# Shaping a nanobody against a glyoxalase-family protein

The surface this nanobody covers is a patchwork of helices, loops and strands, where acidic side chains lie beside small hydrophobic patches. It belongs to a glyoxalase/fosfomycin resistance/dioxygenase domain-containing protein from Gammaproteobacteria. Nothing here is measured in the lab: structures and binding effects alike are computed predictions.

Target sequence: MSDWEAVPVLAALDLNELVDFYTNKLGFHCDNIVPNEYAIISRGEAEIHFWACNDQYIAEHTSCYIFVKEIQSVFQELQAQTEVSPLTETSWGMLEFHLIDPSGNLLKFGQPV

Starting nanobody: QVQLVESGGALVQPGGSLRLSCAASGFTFSHSNMRWYRQAPGKEREWVAGITSYRSTTSYEDSVKGRFTISRDDARNTVYLQMNSLKPEDTAVYYCAKRPLEDDSFDAYYWGQGTQVTVSS

Predicted structure:
Amino acid sequence: MSDWEAVPVLAALDLNELVDFYTNKLGFHCDNIVPNEYAIISRGEAEIHFWACNDQYIAEHTSCYIFVKEIQSVFQELQAQTEVSPLTETSWGMLEFHLIDPSGNLLKFGQPV
Amino acid sequence: QVQLVESGGALVQPGGSLRLSCAASGFTFSHSNMRWYRQAPGKEREWVAGITSYRSTTSYEDSVKGRFTISRDDARNTVYLQMNSLKPEDTAVYYCAKRPLEDDSFDAYYWGQGTQVTVSS
Repeated sequence: MSDWEAVPVLAALDLNELVDFYTNKLGFHCDNIVPNEYAIISRGEAEIHFWACNDQYIAEHTSCYIFVKEIQSVFQELQAQTEVSPLTETSWGMLEFHLIDPSGNLLKFGQPV
Repeated sequence: QVQLVESGGALVQPGGSLRLSCAASGFTFSHSNMRWYRQAPGKEREWVAGITSYRSTTSYEDSVKGRFTISRDDARNTVYLQMNSLKPEDTAVYYCAKRPLEDDSFDAYYWGQGTQVTVSS
């Protein structure tokens, strides 16, 4: 079986602020940071990278989808920390919600019904 | 209902200053990133400045850096744009904007009605 793993790379308009948001509000761990250039963060099986970006348009058009096992619990945790969309069921069989981080990246969360 | 109401636009001479305000309601202002856009006649709306809710980090389009300052007052649900050293090319309708949280499309925004800034002698 191939051991390929995809890693989303999101844009950071302010790298320190964005890493701080993910660690302090979203419960990620900062695994590595190169100041003003790049960062690697993780939570469970999710690994996300940030590159230092100076273009607001790019940051607002970058997104990431995260599958979670206990989406109701994740929703309750995150809505206590930041503004999140309502938890809804899609027509294709997913429970989903999303948030927009300080740089404007769209972070989506999903669990199969 | 989300409402954004801009004010403070005026006719000013080159080199002058203005302070724009945007009064917000219908959402949790302290959790929302806020932005200013502008639209000159016959042109597309363009981003001018942004301020985050988390640490109030500011960002600016290159042509306004050093001249414009965005700020927020969470107690008054208001975002400001201080515009100094105004130039004729700053003439536009200025809008404050909020990205709708309930819409996961990239190009949807809530907009105010706008406030006209005119810079001419």

Numbering runs sequentially along each chain, with no antibody scheme. At the start, the binder's CDR1 loop meets target Glu60, Glu83 and Pro102, while CDR2 lies against the helix bearing target Glu17 and Asp20. CDR3 reaches across target His61, His98 and Leu106. Each variant is built on the running best, initially this design.

## 1. Phe106Leu

Would the Phe106Leu variant bind less well than the starting design? No, it is predicted to bind about as well, and the swap is not kept.

In CDR3, phenylalanine rests against target Glu60, His61, Ser63 and Leu106. Leucine retains target His61 and Leu106 and adds a backbone hydrogen bond to the histidine. Binder Arg99 and Tyr109 gain contact with target Glu60, which may offset losing the ring.

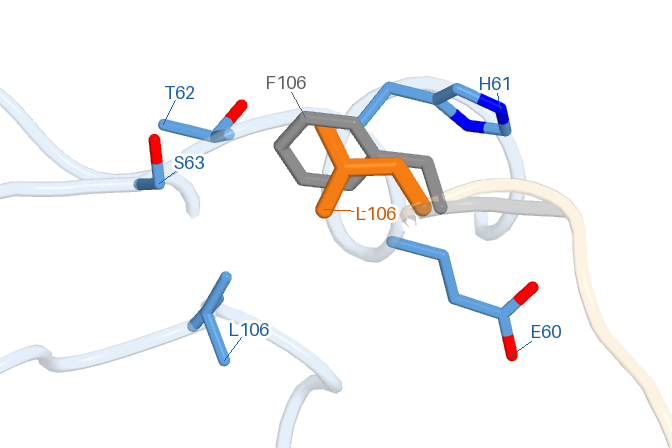
Phe106Leu, with the old side chain gray, the new one orange, and target residues including Glu60, His61, Ser63 and Leu106 blue. Each close-up shows one of several predicted models, with close polar atoms joined by dashes; some don't hold up in repeat predictions, and the text doesn't count them.

## 2. His31Phe, Arg55Lys and Asp107Gly

What would you expect from applying His31Phe, Arg55Lys and Asp107Gly together? Expect much weaker binding, so the starting design stays.

Before the swaps, binder His31 touches target Glu83, binder Arg55 forms a salt bridge with target Asp20, and binder Asp107 hydrogen-bonds to target His61. The variant has no reliable modelled placement. Glycine may cost a bond and loosen CDR3, but no swap can be blamed individually.

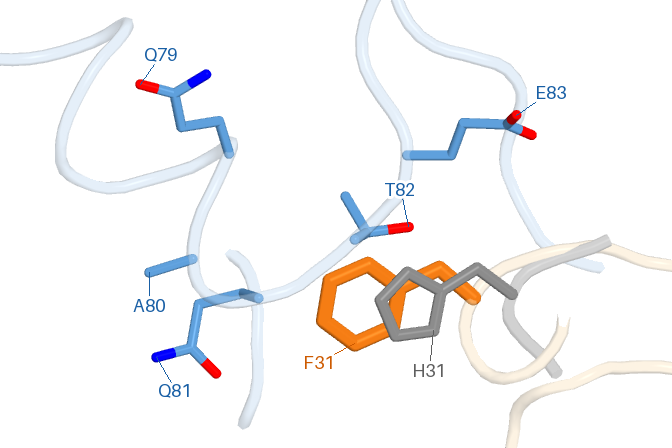
His31Phe beside target residues Gln79 through Glu83.

## 3. Arg35Tyr

How would you sum up the effect of Arg35Tyr? Predicted binding is essentially unaltered, and the running best stands.

At the end of CDR1, arginine forms a salt bridge with target Glu60. Tyrosine gives that up and leans on target Gln56, apparently an even trade.

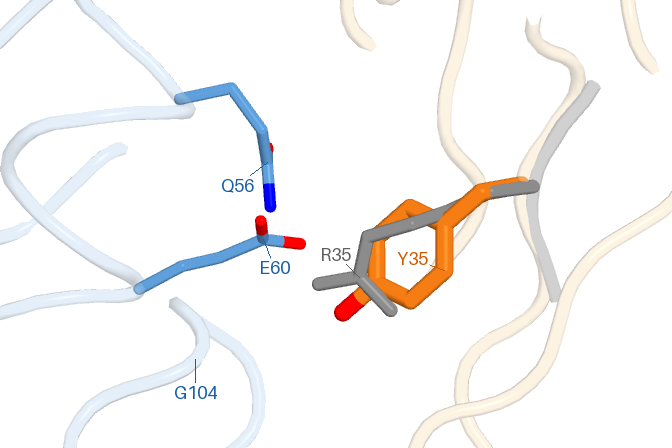
Arg35Tyr with target Gln56, Glu60 and Gly104.

## 4. Thr28Arg, Arg55Thr and Asp104Leu

Which binds more tightly, the running best or a variant with Thr28Arg, Arg55Thr and Asp104Leu? The running best, by a wide predicted margin.

Binder Thr28 only grazes target Glu83, but binder Arg55 and Asp104 form salt bridges with target Asp20 and Lys108, respectively. Removing those charges is a plausible cause, although the variant cannot be placed confidently enough to check.

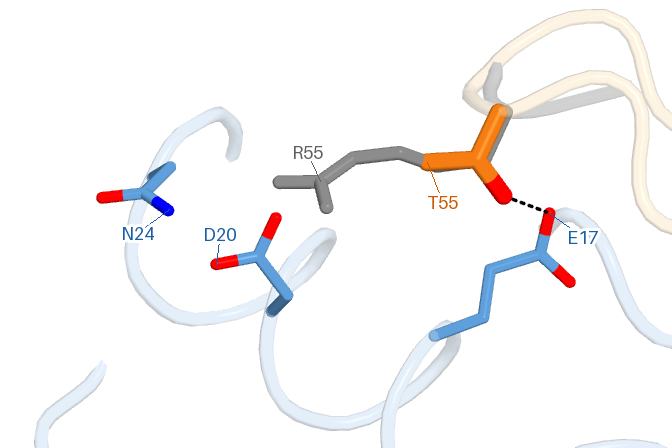
Arg55Thr with target Glu17, Asp20 and Asn24.

## 5. His31Phe, Arg35Tyr and Ser56Gly

What do His31Phe, Arg35Tyr and Ser56Gly do to affinity? They raise it in the prediction, and this variant becomes the running best.

Where histidine touches target Glu83, phenylalanine extends along Gln81, Thr82 and Glu83. Binder Tyr35 now lies against target Glu60 and hydrogen-bonds to it. Position 56 only brushes target Glu17 either way, though glycine might let CDR2 settle differently. Binder Asn33 and Tyr54 also gain packing against target Pro102, and binder Thr57 gains a hydrogen bond to target Asp14. The credit belongs to the swaps as a group.

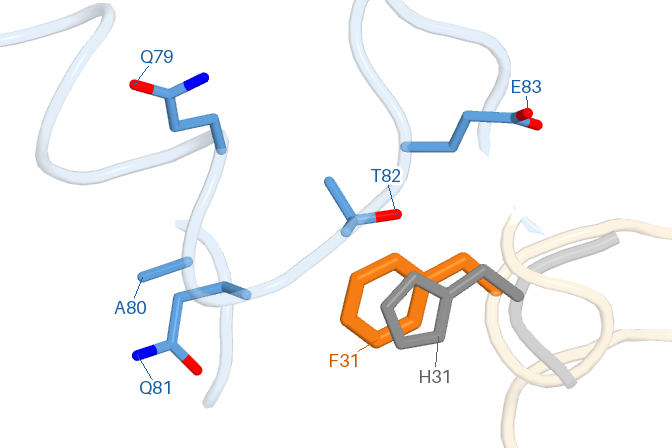
His31Phe with the target segment containing Gln81, Thr82 and Glu83.

## 6. Ser59Leu

Does Ser59Leu leave binding better or worse? Better, the prediction says, and the swap is carried forward.

This CDR2 serine hardly reaches target Gln56. Leucine nestles against both target Leu13 and Gln56, and binder Tyr35 picks up contact with that glutamine too. The larger, nonpolar side chain probably fills space that serine leaves empty.

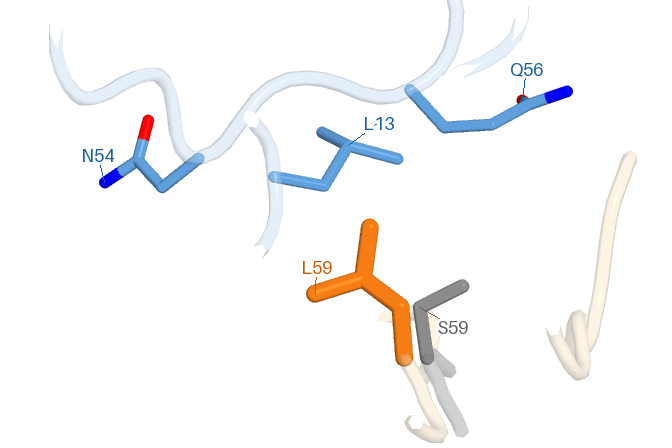
Ser59Leu with target Leu13, Asn54 and Gln56.

## 7. Arg55Lys

Would the Arg55Lys variant bind less well than the running best? No, modelled binding is about the same, and arginine stays.

Lysine preserves this CDR2 position's salt bridge to target Asp20 and its backbone hydrogen bond and packing with target Glu17. Only the packing against Asp20 goes, suggesting that charge matters more here than shape.

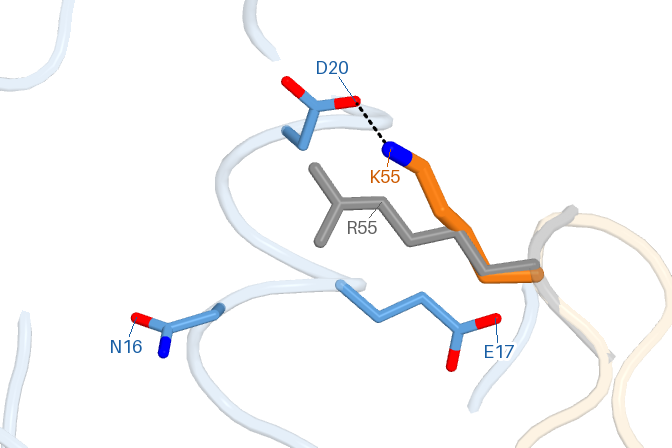
Arg55Lys with target Asn16, Glu17 and Asp20.

## 8. Tyr54Pro

What should we expect from Tyr54Pro? Expect far weaker binding, and the swap is dropped.

The CDR2 tyrosine lies across target Glu17, Asp20, Phe21, Lys25 and Pro102, and hydrogen-bonds to Asp20. Proline has neither the aromatic surface nor the hydroxyl, and it constrains the backbone. Any of these differences could explain why no dependable bound arrangement emerges.

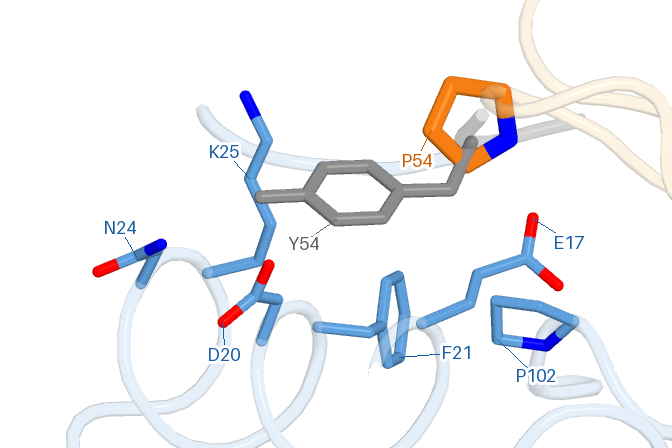
Tyr54Pro with target Glu17, Asp20, Phe21, Lys25 and Pro102.

## 9. Phe31Met, Asn33Phe and Tyr109Trp

What is the consequence of combining Phe31Met, Asn33Phe and Tyr109Trp? Greatly reduced predicted binding, so none is kept.

In the running best, Phe31 covers target Gln81 through Glu83, binder Asn33 hydrogen-bonds to the backbone of target Asp101 and Pro102, and binder Tyr109 bonds to target Glu60. A phenylalanine side chain cannot replace asparagine's hydrogen bonds, and tryptophan lacks tyrosine's hydroxyl. These are only suspects, since the variant's position on the target is uncertain.

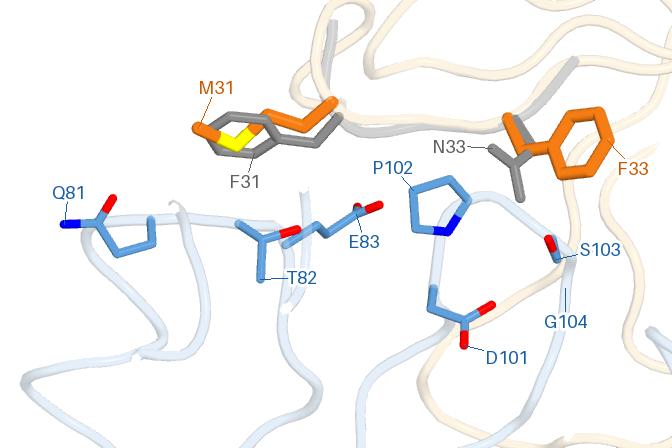
Phe31Met and Asn33Phe with target Gln81 through Glu83 and Asp101 through Gly104.

## 10. Leu101Val

Between the Leu101Val variant and the running best, which binds more tightly? The variant is predicted to, and it takes over as the running best.

Valine keeps this CDR3 position's packing against target Glu83 and Val84 and its backbone hydrogen bond to target His98. It loses leucine's contacts with target Ser85 and Ile100, while binder Ser32 loses its hydrogen bond to target Glu83. The contacts do not explain the gain, though valine might suit the loop's conformation better.

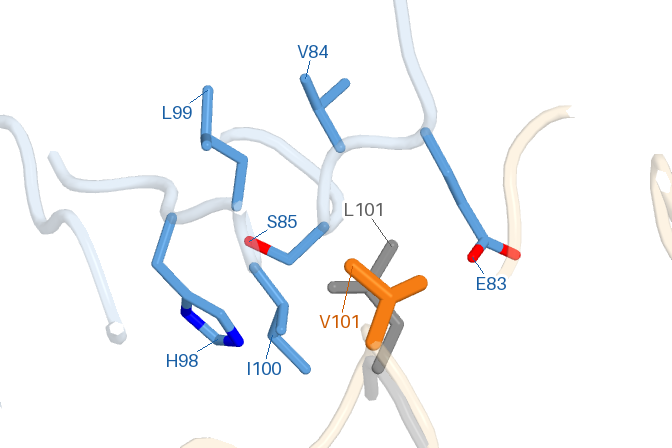
Leu101Val with target Glu83 through Ser85 and His98 through Ile100.

## 11. Tyr54Val

What does Tyr54Val do to affinity? It sharply lowers the computed affinity, so tyrosine remains.

No trustworthy placement is found for this variant. Valine is hydrophobic, but probably too short to span target Phe21 and Pro102 as tyrosine does, and its side chain cannot hydrogen-bond to target Asp20. Since proline also fares badly, losing tyrosine seems to be the common problem.

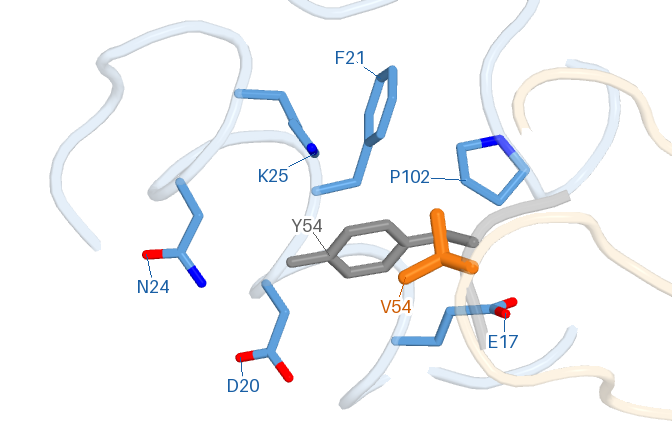
Tyr54Val with target Glu17, Asp20, Phe21, Lys25 and Pro102.

## 12. Arg55Lys, Val101Leu and Phe106Leu

Is binding better or worse with Arg55Lys, Val101Leu and Phe106Leu? Far worse in the prediction, leaving the running best unchanged.

Binder Lys55 retains the salt bridge to target Asp20. Leucine at 101 regains target Ser85 and Ile100 but undoes a favorable swap, while leucine at 106 loses target Ser63. These modest contact changes do not explain so large a drop. Swaps tolerated separately on earlier designs may cost more in this combination.

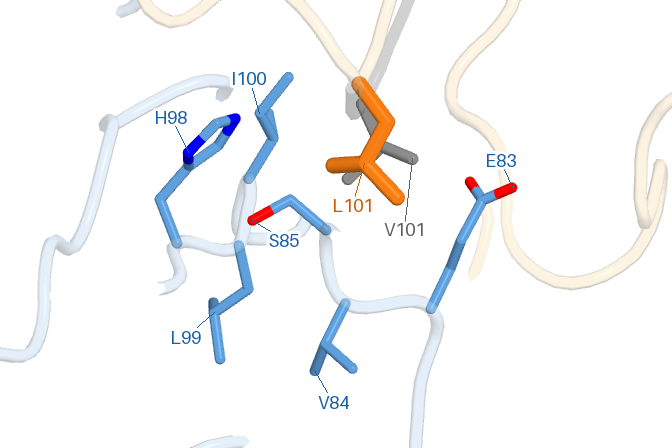
Val101Leu with target Glu83, Val84, Ser85, His98 and Ile100.

## 13. Arg55Lys

Would Arg55Lys alone weaken binding now that the binder carries Val101? No, predicted binding is about equal, and the running best keeps arginine.

Lysine again gives up packing against target Asp20 while holding the salt bridge and the contacts with target Glu17. By itself, it is therefore an unlikely cause of the previous variant's drop.

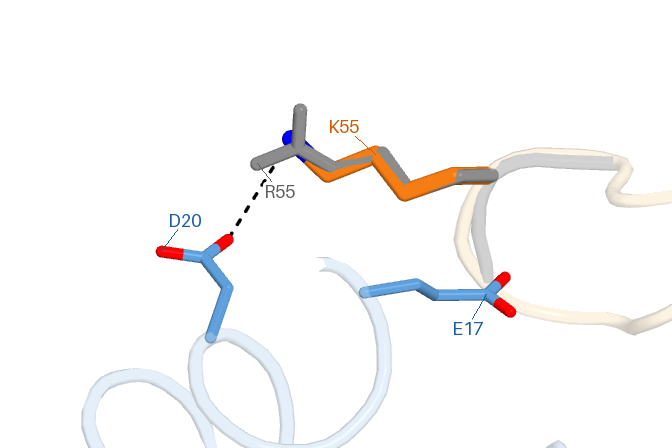
Arg55Lys with target Glu17 and Asp20.

## 14. Arg99Tyr, Glu102Asp and Phe106Asn

What would you expect if CDR3 received Arg99Tyr, Glu102Asp and Phe106Asn? Expect much weaker binding, and the variant is set aside.

Binder Arg99 hydrogen-bonds to the backbone of target Glu60 and Gly104 and rests on Ile100. Binder Phe106 covers target His61, Ser63 and Leu106, whereas binder Glu102 only skims the surface. The swaps at 99 and 106 are thus the likelier causes, though the new contacts cannot be modelled with confidence.

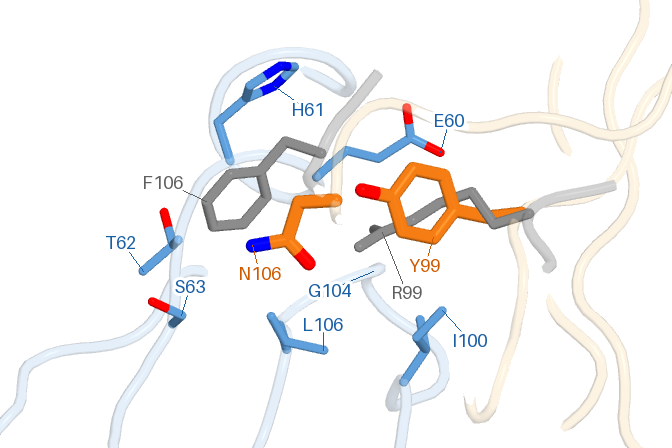
Arg99Tyr and Phe106Asn, laid onto the earlier design's pose, with target Glu60, His61, Ile100, Gly104 and Leu106.

## 15. Asn33Tyr, Phe106His and Asp107Glu

What is the net effect of Asn33Tyr, Phe106His and Asp107Glu? Predicted binding is greatly reduced, and nothing carries forward.

Tyrosine may crowd the spot where asparagine bonds to the backbone of target Asp101 and Pro102. Histidine is more polar than the ring it replaces beside target Leu106, and glutamate's extra length could disturb aspartate's bond to target His61. Without a convincing model of the complex, these remain possibilities.

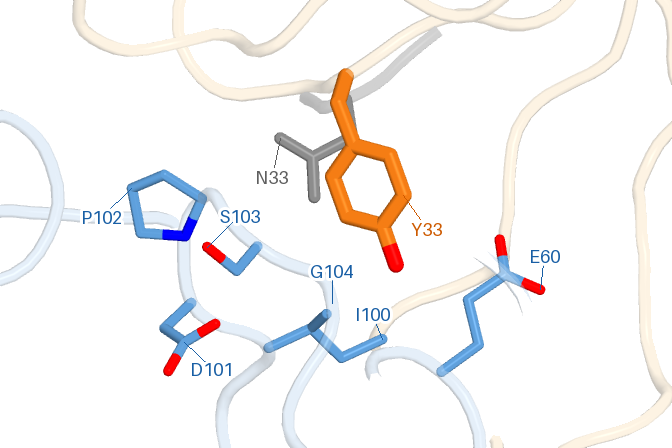
Asn33Tyr with target Glu60 and Ile100 through Gly104.

## 16. Phe106Lys

Which holds the target more tightly, the Phe106Lys variant or the running best? The running best is predicted to, by a long way.

Phenylalanine sits against target His61, Ser63 and Leu106, but lysine finds no lasting contact. Binder Tyr35 also loses its packing against target Glu60, although framework Trp47 gains a hydrogen bond to target Gln56. A flexible, charged side chain appears poorly suited to this partly hydrophobic patch.

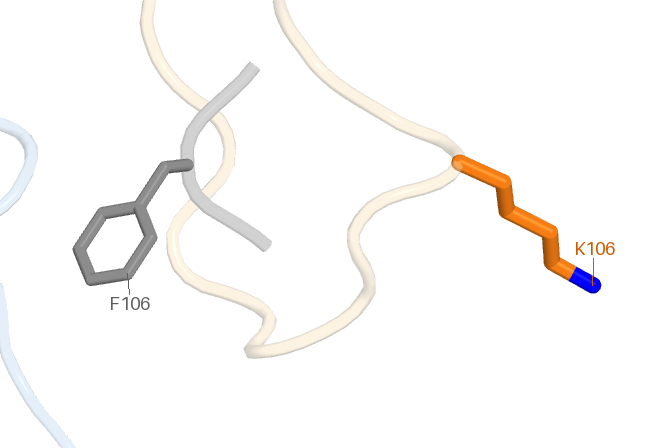
Phe106Lys, with the old binder laid onto the new pose and no target residue close enough to be drawn.

## 17. Phe106Leu

What does Phe106Leu do to the affinity of the current running best? It lowers the predicted affinity, so phenylalanine stays.

Leucine holds target His61 and Leu106 but loses Ser63, while binder Val101 gains target Ser85. On the starting design, this swap is neutral and brings new hydrogen bonds to target His61 and Glu60. Those gains do not recur here, which may leave the ring's loss uncompensated.

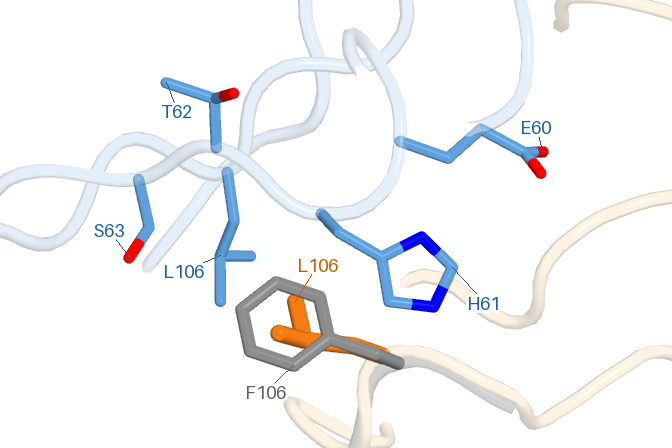
Phe106Leu with target Glu60 through Ser63 and Leu106.

## 18. Phe31Asn

Does Phe31Asn leave the nanobody binding better or worse? Worse, as computed, and the swap is not adopted.

Phenylalanine lies along target Gln81, Thr82 and Glu83, whereas asparagine scarcely reaches the last two. Binder Ser32 recovers its hydrogen bond to target Glu83, apparently too little to compensate. This single swap suggests that broad packing at position 31 is useful.

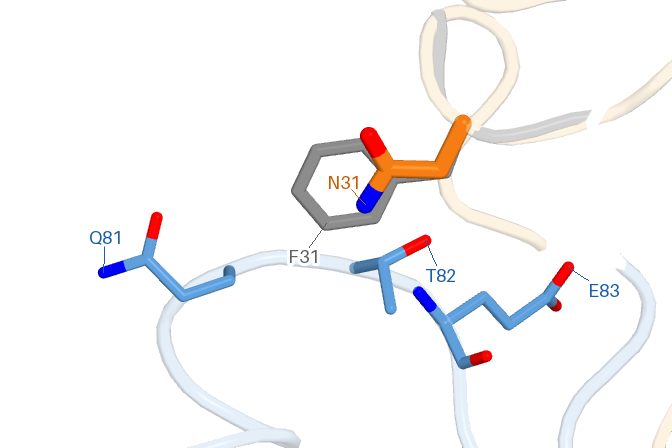
Phe31Asn with target Gln81, Thr82 and Glu83.

## The overall best

The best design is variant 10, carrying His31Phe, Arg35Tyr, Ser56Gly, Ser59Leu and Leu101Val. It is predicted to bind far better than the start, with moderate confidence in its modelled interface.

Final sequence: QVQLVESGGALVQPGGSLRLSCAASGFTFSFSNMYWYRQAPGKEREWVAGITSYRGTTLYEDSVKGRFTISRDDARNTVYLQMNSLKPEDTAVYYCAKRPVEDDSFDAYYWGQGTQVTVSS

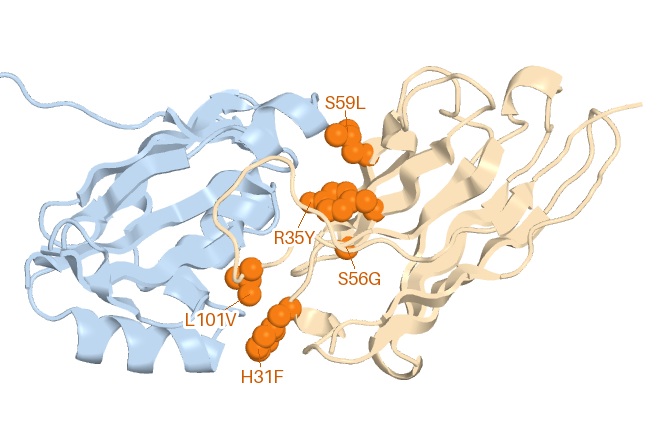
The whole final complex, with the target pale blue, the binder pale orange and side chains that differ from the start as orange spheres.

## What this target wants from a binder

The predictions favor aromatic side chains at binder positions 31, 54 and 106: phenylalanine along target Gln81 through Glu83, tyrosine between the target's Asp20 helix and Pro102, and phenylalanine over target His61, Ser63 and Leu106. They also favor leucine at 59, reaching target Leu13, Asn54 and Gln56, and valine over leucine at 101, despite its smaller footprint.

At binder position 55, either arginine or lysine can pair with target Asp20. The best design also retains the polar contacts of binder Asn33, Arg99, Asp104, Asp107 and Tyr109. Variants replacing them fare badly, but always carry other swaps, so their individual importance is unresolved. Likewise, binder Tyr35 and Gly56 belong to a favorable combination without earning separate credit.

The predictions argue against proline or valine at binder position 54, lysine at 106 and asparagine at 31. Even leucine at 106 is best avoided once the other favored swaps are in place.